# Point mutants of a minibinder against a Butyrivibrio Stage 0 sporulation protein A homolog

Target, the Stage 0 sporulation protein A homolog from Butyrivibrio: MNIIIAFAKPKDLQNFKSILSRGGFDSVSTVSSGMQALSAMEDLGSGVIICGYRLNDMLYSELLTDLPPYFKMLLIASASHVPTETDADNFMFLQAPLKTDELYSTLNLMLEGVQNLRKKAKQRRLNRSDADKKTIDKAKALLMERHHMSEPEAHKYLQRCAMDSGTNMVETAEMIISLNNI

Starting minibinder, 74 residues: MTPRKRRKLEIVRAHLAGRLARYNARQGRPSPRAASLVLLLELVFELVLEDGDEDPDEFIAALDEYFDRWEARQ

Modelled complex:
Amino acid sequence: MNIIIAFAKPKDLQNFKSILSRGGFDSVSTVSSGMQALSAMEDLGSGVIICGYRLNDMLYSELLTDLPPYFKMLLIASASHVPTETDADNFMFLQAPLKTDELYSTLNLMLEGVQNLRKKAKQRRLNRSDADKKTIDKAKALLMERHHMSEPEAHKYLQRCAMDSGTNMVETAEMIISLNNI
Amino acid sequence: MTPRKRRKLEIVRAHLAGRLARYNARQGRPSPRAASLVLLLELVFELVLEDGDEDPDEFIAALDEYFDRWEARQ
């Protein structure tokens, strides 16, 4: 799973890269600006960004506003920079100085959360596609039973109706089901 | 198509044209989605007529219920 380390100071980039390497995290990128972070997140698609309070070109809060849907942010900052809003699903804060075990635990939790988001989104797409197929199949069954069509004839009828009316297969199927319940 | 079935189709088409006109008037402009709905309802009724001698009044009641539900979702 992808991890981006975003700090303005090169020393912080090297320190966190070393800490993560020792923790067994091998997909780690480093950036020093918010614009670099946004570009890296777009290229990587999903993961966790670990960042400081201020990057070369923006505050963490500006970057958080533009955070992509399959990224979560872990802010690491001092006690003087404790964030005022902490309840977002895509955001966590750890106060420096921190213990490496605390960082590893938090990071693993957030990476699991990203994976669960991706799994849930994939399952919703599959469930929608399956539901659409069941609707179309039910309409075909009604056409075959009540209007004496073969399965290929019923399928072609739905396609022709959708095309001729400017709708789609699912809407056409739903209407046939509705009207045949009379 | 027999002349009797054609008259039944014309009854349903006239009814749906009236519904579409009233809907478009309430919207203040033509609705492409409502026009698509009307075309699809006409096609379904043509299928019903090919396989039987359906009473337009009973079908119109079903069409009105469907149109009302569709309108509520808009």

The target site was mostly helical and lay between L143 and I182, so residues numbered 74 or lower below are the binder's and all others are the target's. Binder helix 2 laid nonpolar side chains against M149, Y157, C161, M175 and L179 and made polar contacts with H147, S165 and E171. Helix 3 met M175, S178, L179 and I182.

All structures and binding effects were computed, and none was measured. Each mutant was compared with the reference, the best design up to that point.

## 1. V44A

V44, on helix 2, rested against target L179. The predicted effect of V44A was unfavorable for binding. The mutant could not be placed reliably on the target, so its contacts were unknown. Alanine may have been too short to fill the space beside L179.

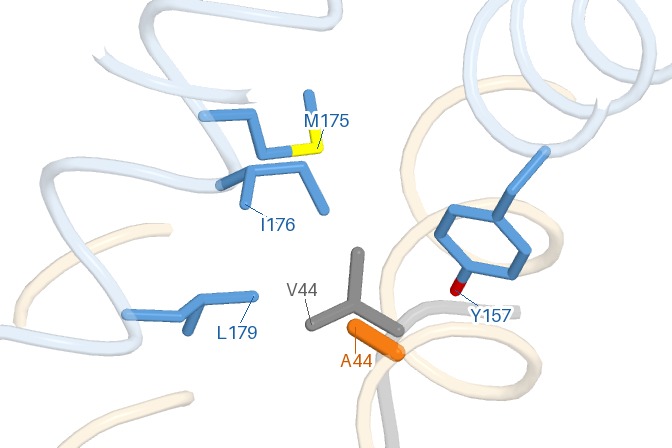
V44A with target Y157, M175, I176 and L179, showing the old side chain in gray, the new one in orange and target residues in blue. The close-ups each come from a single predicted structure, whose polar contacts are dashed; the description keeps to bonds found in a majority of the models.

## 2. L39V

L39, on helix 2, touched target S165. Predicted affinity after L39V was essentially unchanged, and leucine was retained. V39 touched D164 as well as S165, while L40 lost S165, L41 moved from M175 to L179, and Y66 gained L179. These gains and losses may have offset one another.

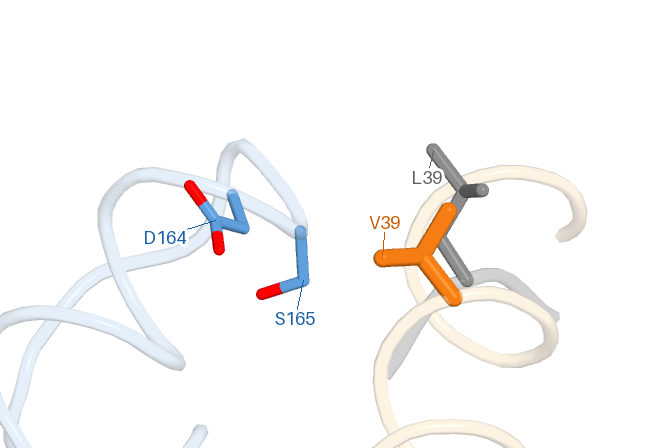
L39V beside target D164 and S165.

## 3. A62L

A62, on helix 3, lay against target I182. The A62L binder was predicted to underperform the reference. No dependable bound arrangement emerged, so crowding by the larger leucine was only a possible explanation.

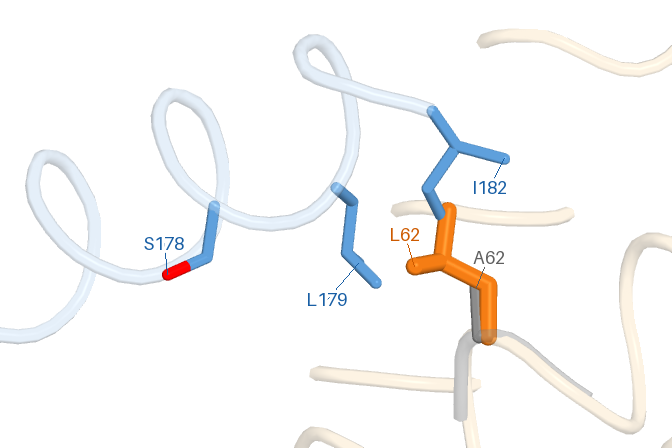
A62L laid onto the reference pose, with target S178, L179 and I182.

## 4. L63W

L63, on helix 3, contacted target L179. With L63W, the modelled complex seemed about as tightly bound, and the reference stood. W63 had no consistent target contact, and D51 stopped packing against H147. The contact from position 63 therefore probably contributed little.

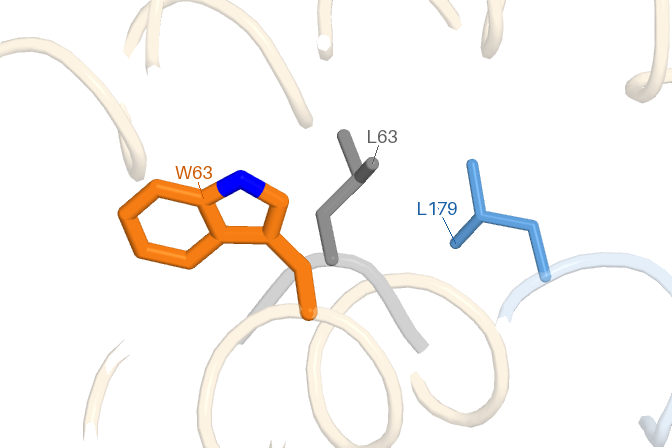
L63W with target L179.

## 5. E50R

E50, on helix 2, made no persistent contact with the target. The computed effect of E50R was favorable for binding, and this mutant became the reference. R50 only grazed H147 and M149, which hardly explained the gain. Reversing the charge may have eased repulsion within an acidic stretch of the binder that included D51.

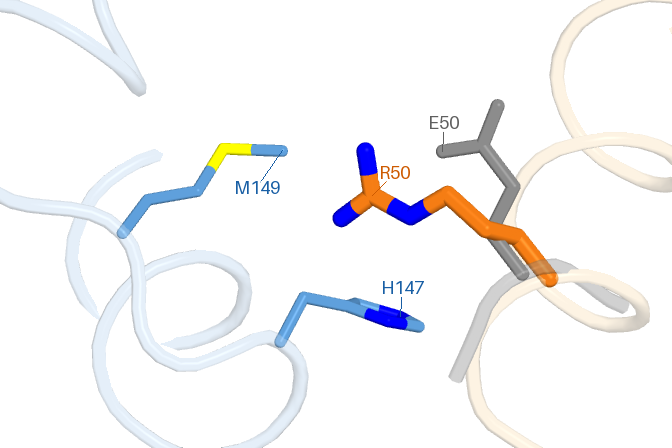
E50R near target H147 and M149.

## 6. F59A

F59, on helix 3, made marginal contact with target L179. Predicted affinity after F59A was reduced. A59 merely brushed I182. Because both contacts were faint, the ring may have mattered mainly as support between the binder's helices.

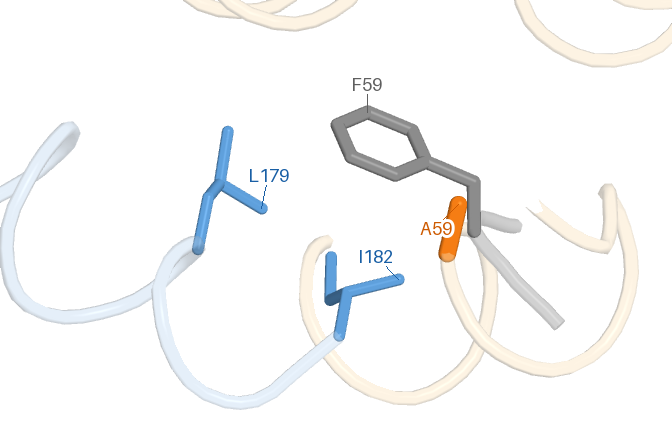
F59A with target L179 and I182.

## 7. P30K

P30 sat in a binder loop with no regular target contact. The P30K binder was predicted to perform like the reference and was not carried forward. K30 also stayed clear of the target, which probably explained the tolerance.

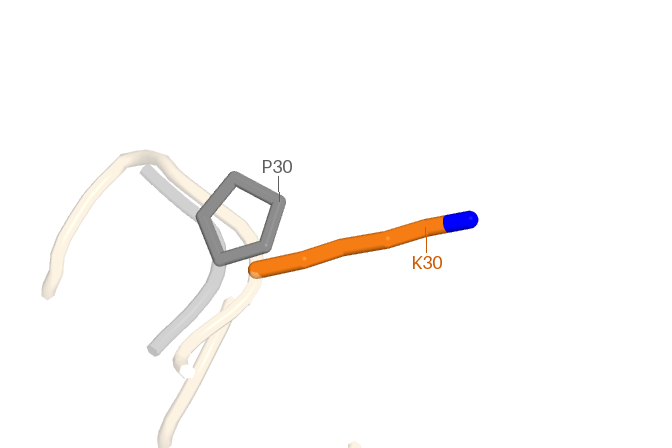
P30K, with no target residue near enough to be drawn.

## 8. R50M

R50 lightly touched target H147 and M149. With R50M, the modelled complex seemed more loosely bound. M50 held no lasting target contact, although the L43 backbone gained a hydrogen bond to Y157. Arginine had now outranked both an acidic and a neutral residue, suggesting that its positive charge or reach was useful.

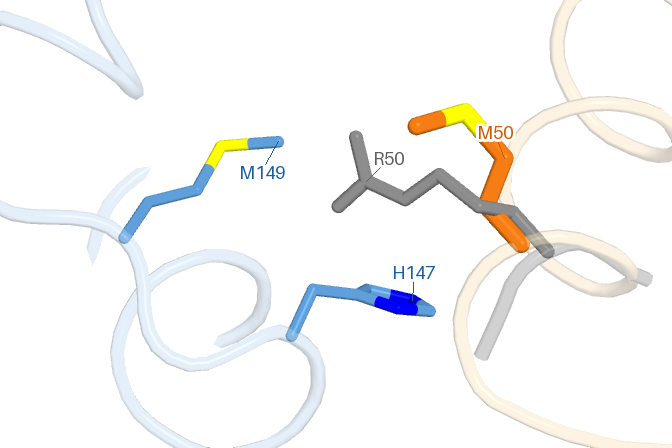
R50M near target H147 and M149.

## 9. L39K

L39 lay against target S165. The predicted effect of L39K was favorable for binding, making L39K+E50R the reference. K39 kept the S165 contact. Unlike leucine or valine, lysine could have offered electrostatic attraction to nearby D164, although no salt bridge appeared in the model.

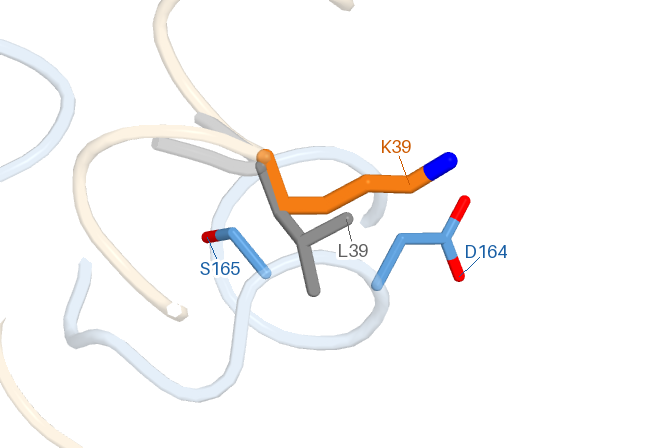
L39K beside target D164 and S165.

## 10. A62Y

The methyl group of A62 met target I182. Computed affinity after A62Y was reduced. Y62 reached both L179 and I182, so wider contact did not ensure a better result. Taken with A62L, this suggested that the position accommodated bulk poorly.

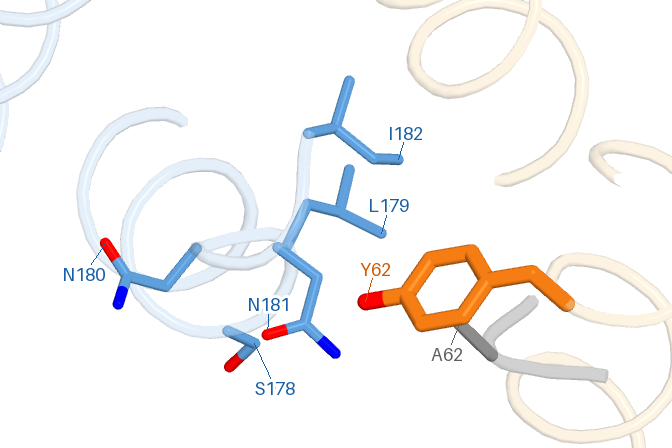
A62Y with target residues S178 through I182.

## 11. R33M

R33, on helix 2, formed a salt bridge with target E171. The R33M binder was predicted to underperform the reference by a wide margin. M33 had no stable target contact, and a new contact between Y66 and L179 did not compensate. The likely cause was loss of the charge pair, which neutral methionine could not form.

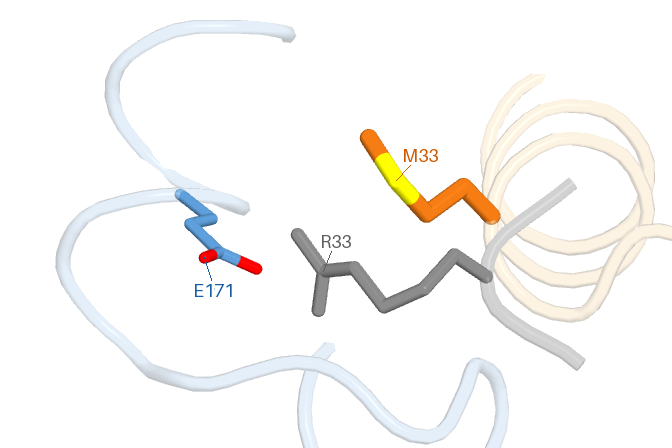
R33M with target E171.

## 12. L40R

L40, on helix 2, nestled among target C161, S165, T172 and M175. With L40R, the modelled complex seemed more loosely bound. R40 touched S165, T167 and M175 and formed a salt bridge with E171, while R33 lost its own. L37 also lost M175, whereas V44 gained M175 and Y66 gained L179. Arginine appeared to give up leucine's fit and compete with R33 for the same carboxylate.

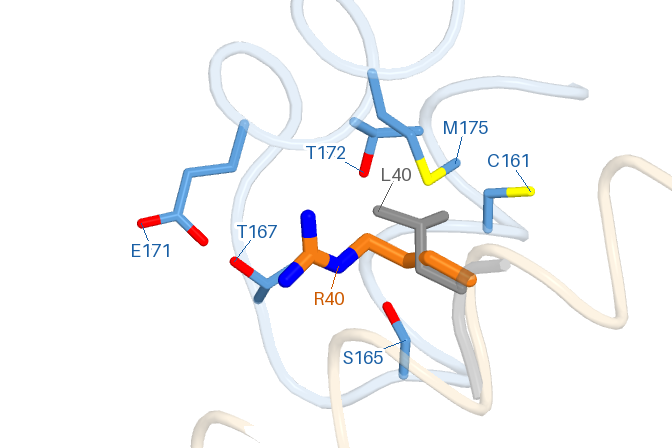
L40R among target C161, S165, T167, E171, T172 and M175.

## 13. D51H

D51, on helix 2, lay against target H147 and hydrogen-bonded to it. The predicted effect of D51H was unfavorable for binding. H51 kept both interactions and added a hydrogen bond to the H147 backbone, so the contacts did not explain the loss. A compact carboxylate may have suited H147 better than a second imidazole.

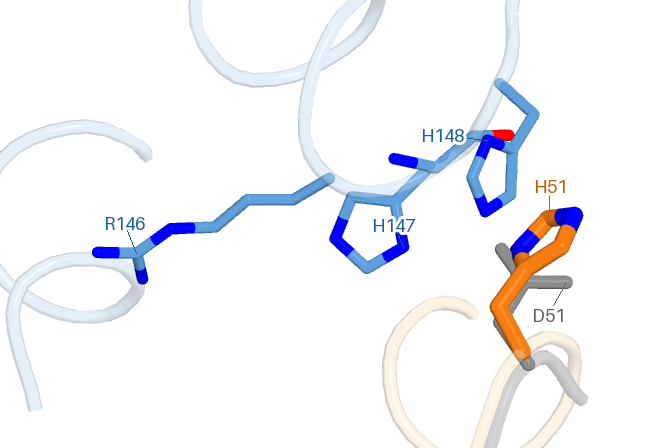
D51H with target R146, H147 and H148.

## 14. L41A

L41, on helix 2, contacted target M175. Predicted affinity after L41A improved, and L39K+L41A+E50R became the reference. A41 still reached M175, and F59 now settled against L179. Removing bulk may have let helix 3 sit more snugly on the target.

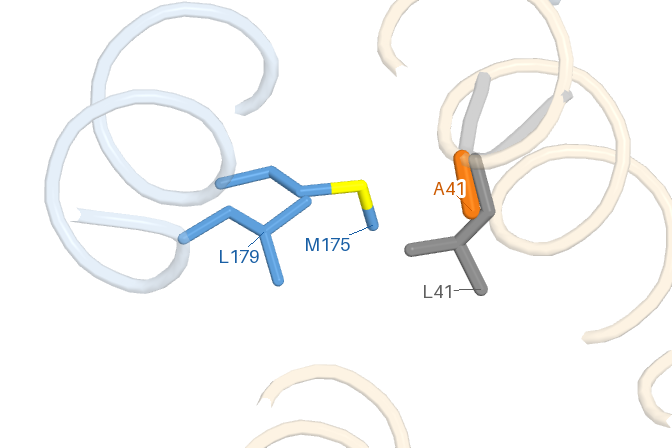
L41A with target M175 and L179.

## 15. L40I

In this reference, L40 touched target S165, T172 and M175. The L40I binder was predicted to underperform the reference. I40 kept those partners and added E171, and the L43 backbone gained a hydrogen bond to Y157. These contacts gave no clear cause, although isoleucine's branch next to the backbone may have fitted the helix or the site less well.

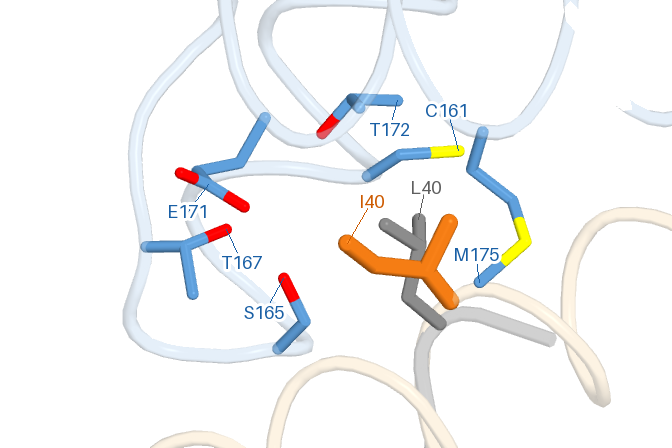
L40I among target C161, S165, T167, E171, T172 and M175.

## 16. L63Y

L63 rested on target L179. With L63Y, the modelled complex seemed about as tightly bound, and leucine was kept. Y63 preserved the L179 contact. As with tryptophan, the position appeared to have room for a ring without benefiting from it.

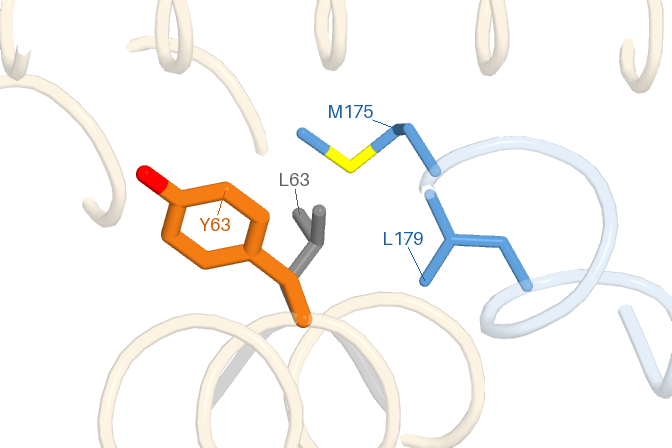
L63Y with target M175 and L179.

## The highest-ranked design

L39K+L41A+E50R ranked highest and was predicted to bind far better than the starting design. Its interface was modelled with confidence.

Final sequence: MTPRKRRKLEIVRAHLAGRLARYNARQGRPSPRAASLVKLAELVFELVLRDGDEDPDEFIAALDEYFDRWEARQ

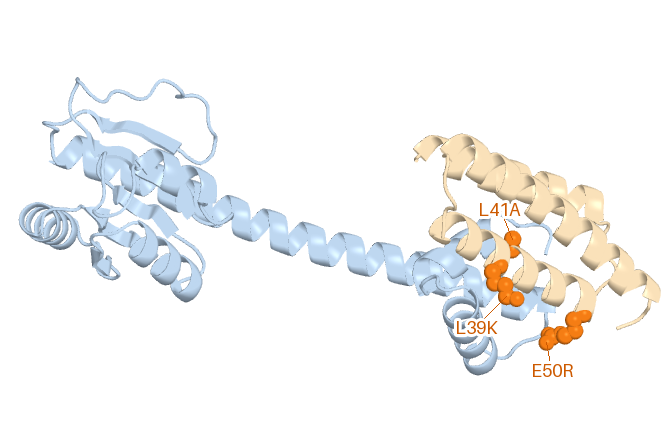
The final complex, with the target in pale blue, the binder in pale orange and the side chains of L39K+L41A+E50R as orange spheres.

## What the target wanted from a binder

The predictions favored an interface carried by helix 2, with a nonpolar middle and polar contacts at each end. Arginine at 33 paired with target E171, and its replacement caused the largest predicted loss. At the other end, aspartate at 51 was preferred to histidine against H147. Between them, the models favored leucine at 40 against S165, T172 and M175, and valine over alanine at 44 against L179. S36, L37, L43, L47 and helix 3 residue Y66 also contacted the target but were not varied.

Around this core, the predictions favored lysine at 39, arginine at 50, small side chains at 41 and 62, and phenylalanine at 59. Positions 30 and 63 tolerated the substitutions tried. The changes predicted to be worth avoiding were removing the charge at 33, 50 or 51, trimming 44 or 59 to alanine, enlarging 62, and placing arginine or even isoleucine at 40.